Engineer: The target is the TolA protein from Lysobacter capsici, with this sequence: MTAHLAPTLDFDQARSAGPDPALFAAYEQALQRQIRAHWSAPTLPREAFCRLYIRQLPGGQVIATEVRPPCAFDAAAKRSLESAVLKAQPLAYEGFEALFSRSIVLTIRAGER

The starting minibinder is: MSPENRRDLEEFYAETKEQKQRYVENFRALRARPGGASAAEEAEYEEQTEHFERVLARSERLLREA

Folding the sequences together gives this model.
Amino acid sequence: MTAHLAPTLDFDQARSAGPDPALFAAYEQALQRQIRAHWSAPTLPREAFCRLYIRQLPGGQVIATEVRPPCAFDAAAKRSLESAVLKAQPLAYEGFEALFSRSIVLTIRAGER
Amino acid sequence: MSPENRRDLEEFYAETKEQKQRYVENFRALRARPGGASAAEEAEYEEQTEHFERVLARSERLLREA
């Protein structure tokens, strides 16, 4: 088996694939809450969304972050989102070690903060 | 920083430098073809190379602080 490979953890896909979907949901929710706490959401349609890539170290220190297509955010919103990720460090880690990935992708929706 | 995290970050840094170099070389090839690169493609190139530089600079800072 290829257990030594560490693919990007895409939370949209992981919710249906893992042996513990409730824990994956909790991990994503913790990350979403942290990022949103630092994100000054601009005026965007409620359904607007963007894909957010994060590269991190164990413990939640962020090495890199970028928005990826599809992304319905304007340039200012993209920059503020990336800034929010950096401000949210350290990202959620304790209690989620078994699910941790160095490369993660989240869908960020412009909805209620 | 743990020795494992330092090694991981060093690998990421090396991979990112290689990715940047390949991106630059690929764009140079695009620019050399008939028609060259559009203004939009040149702007994306500048934005993407600046992104690579910011990521590399952050990685260097983290390695230095460890």
């Amino acid at each position: 088996m290829t257990a030594h490979l560490a693919p990007t953890l895409d939370f949209d896909q992981a919710r249906s694939a893992g042996p513990d979907p409730a824990l994956f949901a909790a991990y994503e929710q913790a990350l979403q809450r942290q990022i949103r706490a630092h994100w000054s959401a601009p005026t965007l349609p409620r359904e607007a969304f963007c894909r957010l890539y994060i590269r991190q170290l164990p413990g939640g220190q962020v090495i890199a972050t970028e928005v990826r297509p599809p992304c319905a955010f304007d340039a200012a919103a993209k920059r503020s989102l990336e800034s929010a990720v950096l401000k949210a460090q350290p990202l959620a880690y304790e209690g989620f070690e078994a699910l941790f990935s160095r490369s993660i992708v989240l869908t960020i929706r412009a909805g209620e903060r | 920083m743990s020795p494992e995290n330092r090694r991981d970050l060093e690998e990421f840094y090396a991979e990112t430098k290689e990715q940047k170099q390949r991106y630059v070389e690929n764009f140079r090839a695009l620019r050399a073809r008939p028609g060259g690169a559009s203004a939009a493609e040149e702007a994306e190139y500048e934005e993407q190379t600046e992104h690579f530089e910011r990521v590399l600079a952050r990685s260097e800072r983290l390695l230095r602080e460890a």

Analyst: Every structure and every effect on binding here is a computed prediction rather than a measurement.

Engineer: Can you help me understand how E4M affects the binder's recognition of the target?

Analyst: Predicted recognition suffers. The change replaces an acidic glutamate early in the binder's first helix with hydrophobic methionine. Neither version has a reliable placement on the target, so contacts cannot explain the loss. The starting sequence remains the working design.

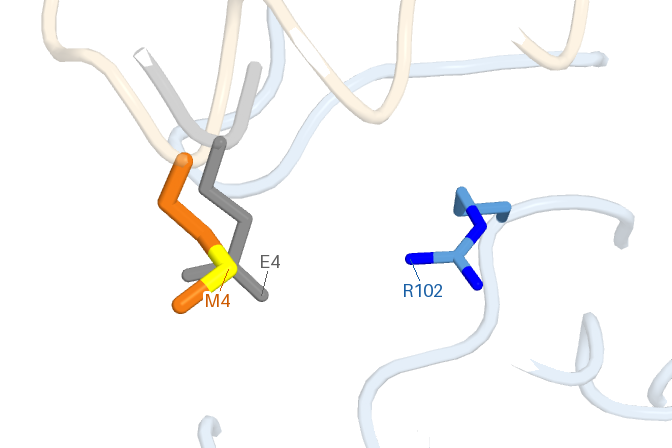
E4M is shown with target Arg102, with the old side chain gray, the new one orange and the target residue blue. In every panel, a dashed line is a polar contact in that particular model; the text counts only contacts that most of the models share.

Engineer: Judge the F12E variant: does binding drop?

Analyst: Yes, predicted binding drops. An aromatic ring in the first helix gives way to a negative charge. Losing hydrophobic surface may matter, but the docking is uncertain both before and after, so that is only an inference.

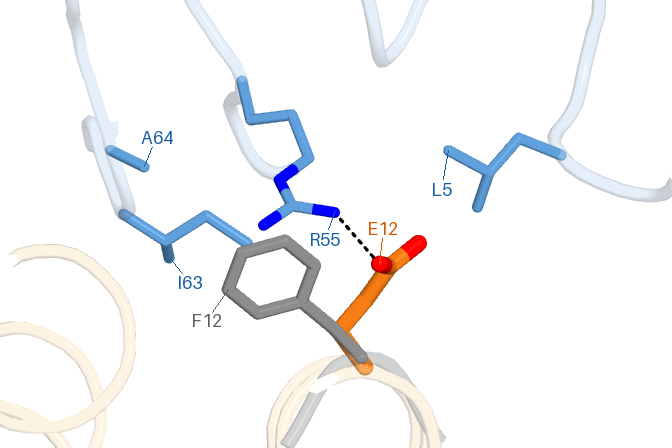
F12E is shown with target Leu5, Arg55, Ile63 and Ala64.

Engineer: Is the effect of N5Y with L62W on affinity positive, negative or null?

Analyst: Negative, as modelled. Each helix gains a large aromatic residue, replacing polar Asn5 in the first and aliphatic Leu62 in the second. No dependable binding arrangement emerges, and the two effects cannot be separated.

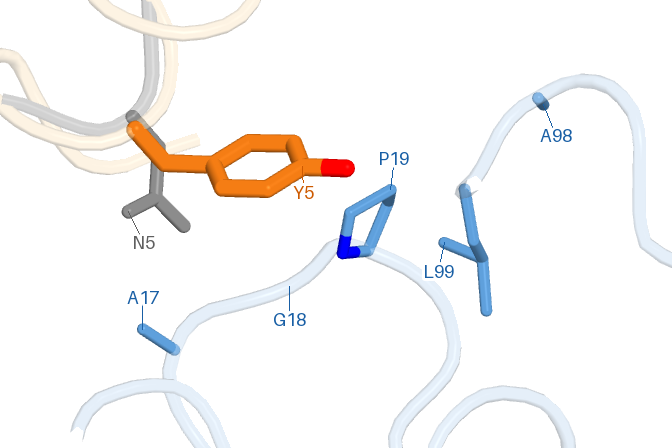
N5Y is shown with target Ala17, Pro19, Ala98 and Leu99, with the old binder laid onto the new pose.

Engineer: Does E4L cost us anything in binding?

Analyst: Yes, predicted binding weakens. Leucine, like methionine, removes the charge at binder position 4 and adds hydrophobic surface. Both results suggest that a polar residue suits this spot better, though there are no trustworthy contacts to show why.

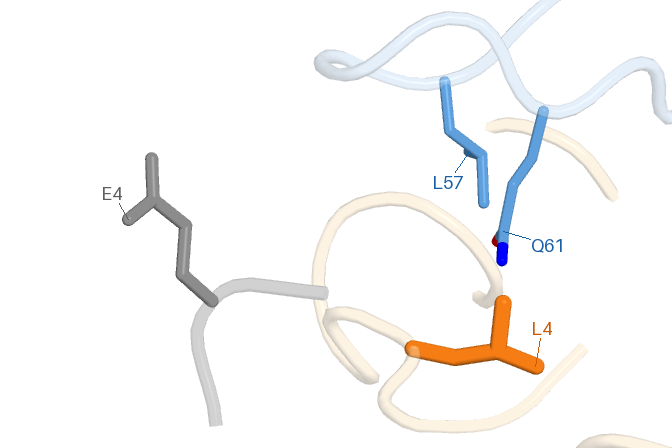
E4L is shown with target Leu57 and Gln61, with the old binder laid onto the new pose.

Engineer: What does R58K do to recognition?

Analyst: Predicted recognition looks essentially the same. Lysine keeps arginine's positive charge and long, flexible shape in the second helix. The binder's placement is still unresolved, and the change is not kept.

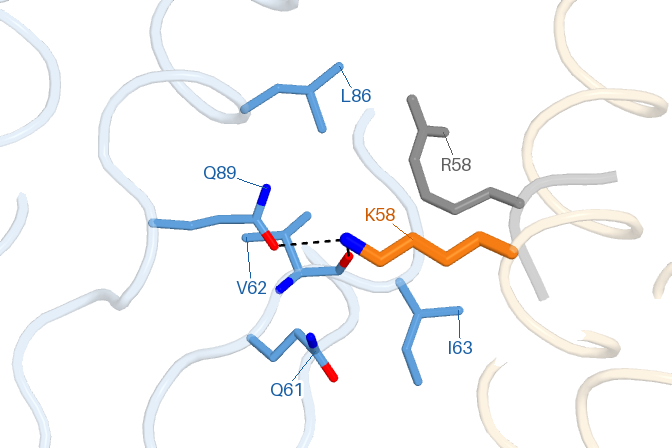
R58K is shown with target Gln61, Val62, Ile63, Leu86 and Gln89.

Engineer: Does binding drop with S59E?

Analyst: Yes, it is predicted to drop. A small, neutral serine in the second helix becomes a longer, acidic residue. With neither version docked convincingly, I cannot tell whether size or charge is responsible.

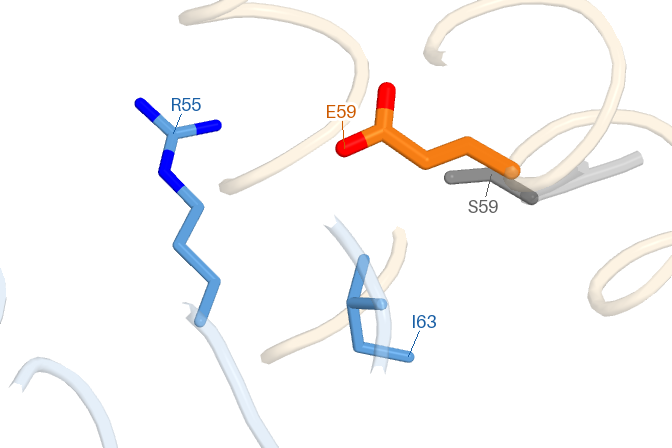
S59E is shown with target Arg55 and Ile63.

Engineer: Is F12I positive, negative or null for affinity?

Analyst: Negative, in the prediction. Isoleucine keeps binder position 12 hydrophobic but replaces the flat ring with a smaller, branched group. Since glutamate also loses here, the ring itself may matter, although the contacts remain uncertain. We still work from the starting sequence.

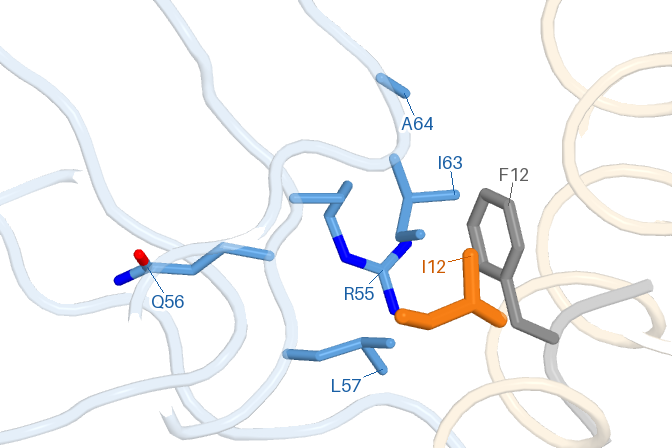
F12I is shown with target Arg55, Leu57, Ile63 and Ala64.

Engineer: Is there a binding cost to D8E?

Analyst: No, there is a large predicted gain. The binder now has a well-defined position on the target, with Glu8 in its first helix forming a salt bridge to Arg102 in a target loop. Aspartate and glutamate carry the same charge, but glutamate is one methylene group longer. That extra reach plausibly lets the charges meet, and glutamate's greater tendency to form helices may also help. This variant becomes the working design.

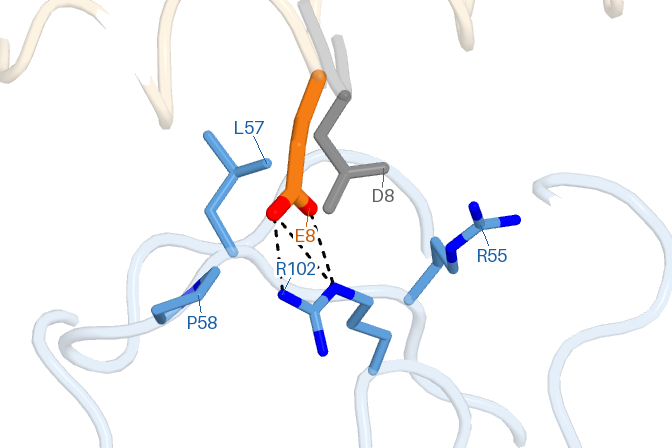
D8E is shown with target Arg55, Leu57, Pro58 and Arg102.

Engineer: How does S59N affect recognition of the target?

Analyst: Modelled recognition is about the same. Binder Ser59 has no consistent partner on the target, whereas asparagine hydrogen-bonds to the backbone of target Ile63. A new hydrogen bond need not bring a net gain, since both partners give up bonds to water. The working design keeps serine.

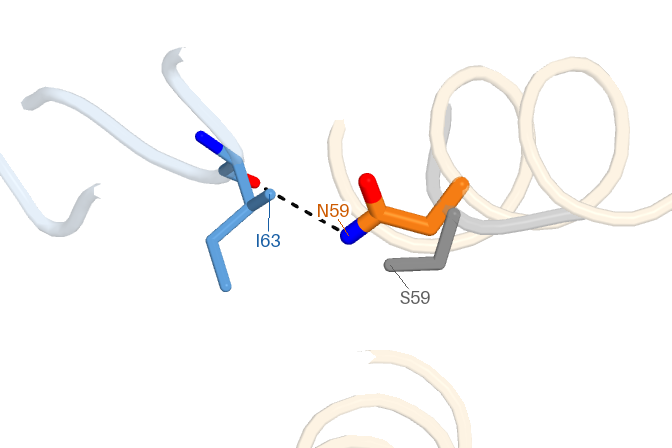
S59N is shown with target Ile63.

Engineer: Judge F12I together with E15D: does binding drop?

Analyst: Yes, predicted binding drops sharply, and the docking becomes uncertain. In the working design, Phe12 rests against Arg55 and Ile63 in the target's strands, while binder Glu15 makes no lasting contact. Losing the ring is the likelier cause, given that F12I alone also hurts the starting design. However, aspartate at position 15 could weaken the first helix as well.

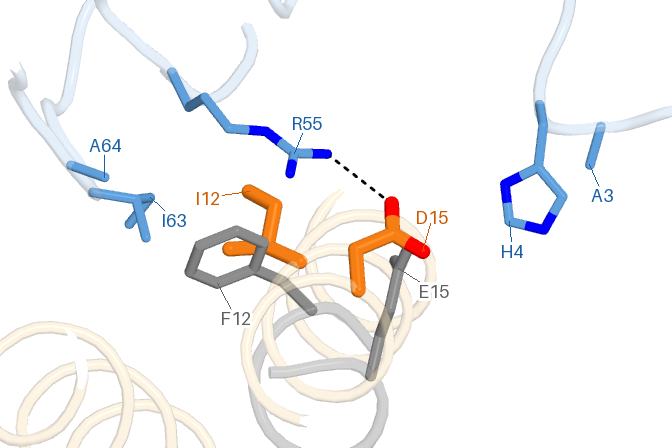
F12I and E15D are shown with target Ala3, His4, Arg55, Ile63 and Ala64.

Engineer: Is the effect of E8K plus E15R positive, negative or null?

Analyst: Strongly negative for predicted affinity. Two acidic residues in the first helix turn basic, and the binder loses its defined placement. Lysine at position 8 cannot replace the salt bridge to target Arg102 and would be expected to repel it, though E15R may share the blame.

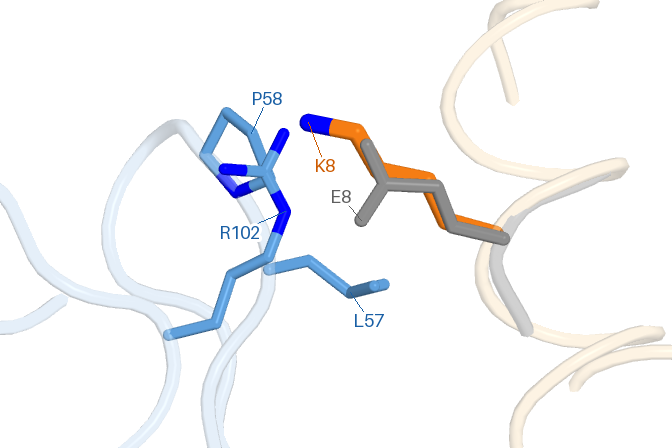
E8K is shown with target Leu57, Pro58 and Arg102, with the variant laid onto the earlier design's pose.

Engineer: Do E8Y and L62F together cost us anything?

Analyst: Yes, a great deal of predicted binding is lost, along with any clear docking. Tyrosine lacks the charge that pairs binder Glu8 with target Arg102. Phenylalanine adds bulk where binder Leu62 only grazes target Gln61, Val62 and Ile63. The missing salt bridge fits the other results at position 8, but this variant does not isolate it.

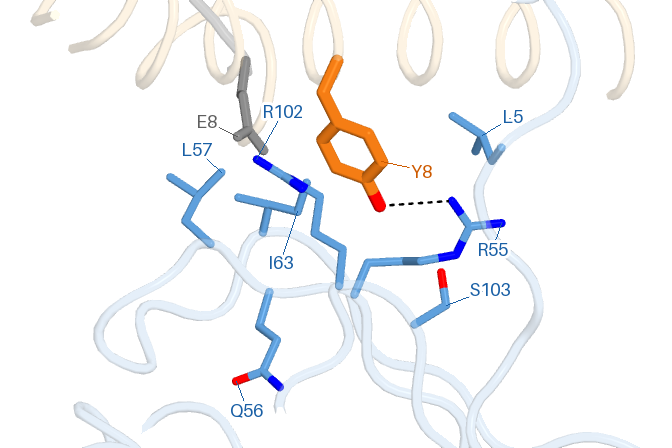
E8Y is shown with target Arg55, Leu57, Ile63 and Arg102.

Engineer: Help me understand the effect of N26R with R58Y on recognition.

Analyst: Predicted recognition improves. Binder Arg58 lies against Leu86 in a target helix. Tyrosine keeps that contact, adds packing against target Ile63 and hydrogen-bonds to target Gln89. A ring tipped with a hydroxyl seems well suited to this hydrophobic patch with a polar edge. Elsewhere, binder Glu8 gains contact with target Leu57.

Position 26, in the binder's first helix, has no persistent target contact before or after. R58Y is therefore the likelier contributor, but it is not tested alone. Both changes join D8E in the working design.

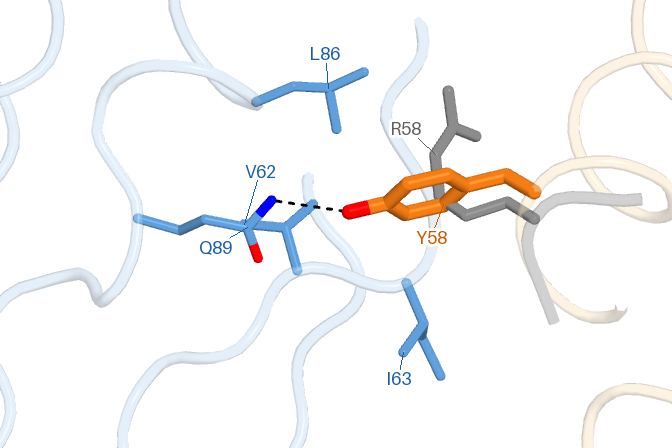
R58Y is shown with target Val62, Ile63, Leu86 and Gln89.

Engineer: Judge S59N on this working design: does binding drop?

Analyst: No, predicted binding climbs. Binder Ser59 only brushes target Ile63, and asparagine again hydrogen-bonds to that residue's backbone. This time, neighbouring binder Tyr58 also gains a hydrogen bond to the backbone of target Val62. The two residues may support each other along the target strand, which would explain why the same change is neutral beside Arg58. S59N is carried forward.

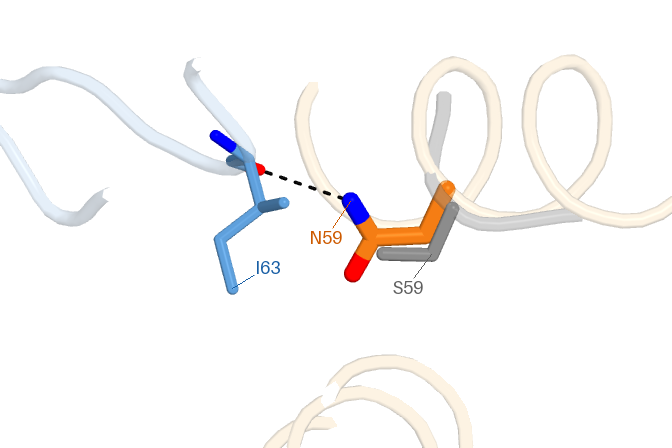
S59N is shown with target Ile63.

Engineer: Is L9P positive, negative or null for affinity?

Analyst: Negative by a wide margin, as computed. Binder Leu9 nestles against target Ile63, and with proline there is no reliable placement. Proline offers less hydrophobic reach and lacks the backbone hydrogen that a helix uses for bonding. It probably both removes the contact and distorts the stretch carrying binder Glu8 and Phe12.

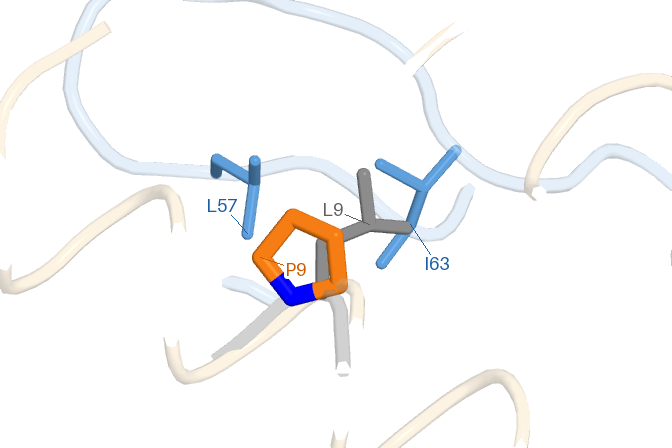
L9P is shown with target Leu57 and Ile63, with the variant laid onto the earlier design's pose.

Engineer: Does N5F with Y58W cost us any binding?

Analyst: Yes, the predicted loss is large, and the binding arrangement is no longer clear. Binder Asn5 sits against target Leu57 and hydrogen-bonds to the backbone of target Pro58, a bond that phenylalanine's side chain cannot make. Binder Tyr58 packs against target Ile63 and Leu86 while bonding to Gln89 and the Val62 backbone. Tryptophan is bulkier and has no hydroxyl. Either change could spoil a close polar fit, and neither is kept.

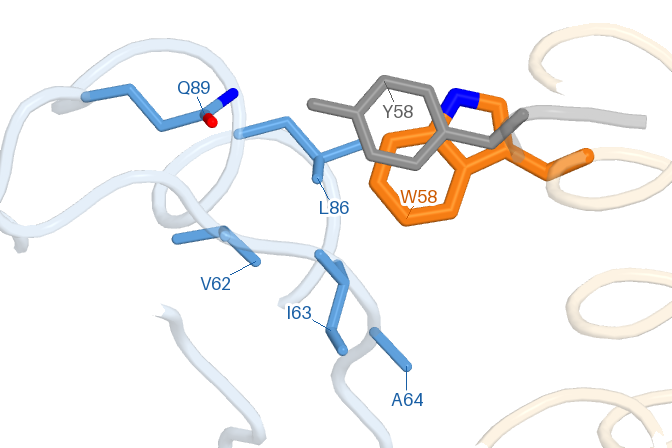
Y58W is shown with target Val62, Ile63, Ala64, Leu86 and Gln89.

Engineer: What happens to recognition with H51N?

Analyst: It is predicted to stay essentially the same. His51, in the binder's second helix, leans on Glu66 in a target strand, while asparagine hydrogen-bonds to it. One modest interaction appears to stand in for another. The working design retains histidine.

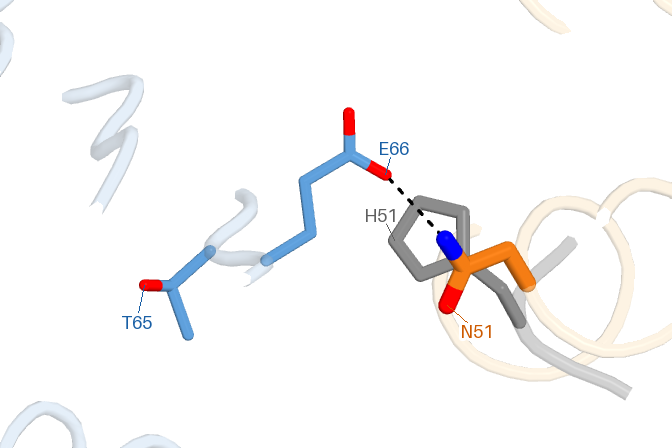
H51N is shown with target Thr65 and Glu66.

Engineer: Does binding drop in the P34A variant?

Analyst: No, modelled binding holds steady. Position 34 lies in the loop between the binder's helices, where neither residue engages the target consistently. The loop apparently tolerates losing proline's rigidity, but the change is not adopted.

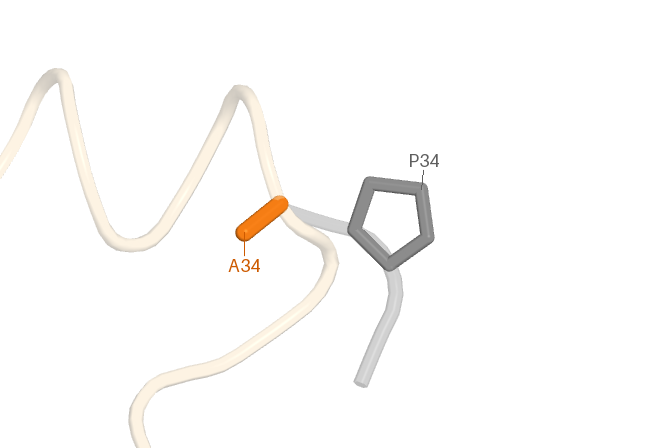
P34A is shown with no target residue close enough to be drawn.

Engineer: Is E41Q with H51N positive, negative or null?

Analyst: About null for predicted affinity. E41Q removes a charge from the second helix at a position with no regular target contact in either form. Binder Asn51 again trades histidine's packing against target Glu66 for a hydrogen bond. As H51N alone is neutral, E41Q seems to matter little. The working design is unchanged.

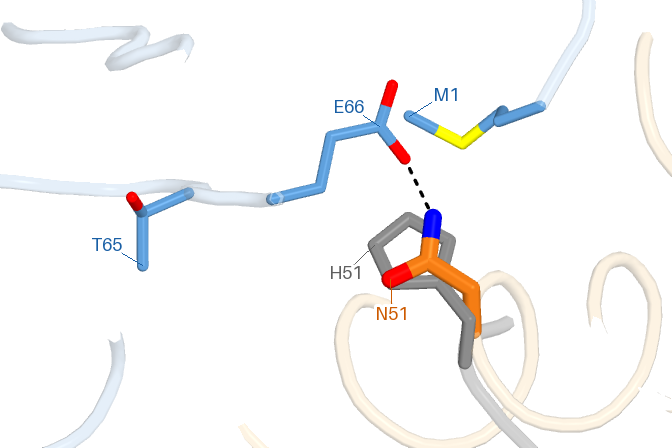
H51N is shown with target Met1, Thr65 and Glu66.

Engineer: Which design comes out best overall?

Analyst: The one carrying D8E, N26R, R58Y and S59N. It is predicted to bind far better than the start, with a confidently modelled interface. Its sequence is: MSPENRRELEEFYAETKEQKQRYVERFRALRARPGGASAAEEAEYEEQTEHFERVLAYNERLLREA

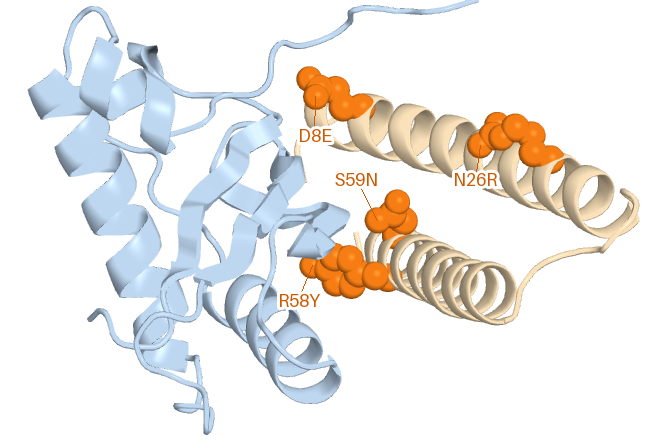
The whole final complex is shown with the target pale blue, the binder pale orange and the side chains that differ from the start as orange spheres.

Engineer: What does this target want from a binder?

Analyst: The predictions favor hydrophobic packing around target Ile63, bordered by well-placed polar contacts. On the binder's first helix, that means glutamate at position 8 to reach target Arg102, leucine at 9 against Ile63, and phenylalanine at 12 across Arg55, Ile63 and Ala64. Binder Asn5 supplies a compact polar group beside target Leu57 and Pro58.

On the second helix, they favor tyrosine at 58 together with asparagine at 59. This pair bonds to the backbone of target Val62 and Ile63, and the tyrosine also reaches target Leu86 and Gln89. Binder Val55 and Leu62 add aliphatic packing against target Ala64 and Ile63, respectively. Binder positions 34, 41 and 51 tolerate the changes tried. Binder Arg54 sits near the like charge of target Arg79, but no variant tests whether that matters.

The predictions argue against shortening the acid at binder position 8, losing the ring at 12, or placing proline at 9. On the starting design, they also disfavor hydrophobic residues at 4 and glutamate at 59. A basic or aromatic residue at 8, aromatics at 5 or 62, and tryptophan at 58 all look risky too, though that evidence comes only from paired changes.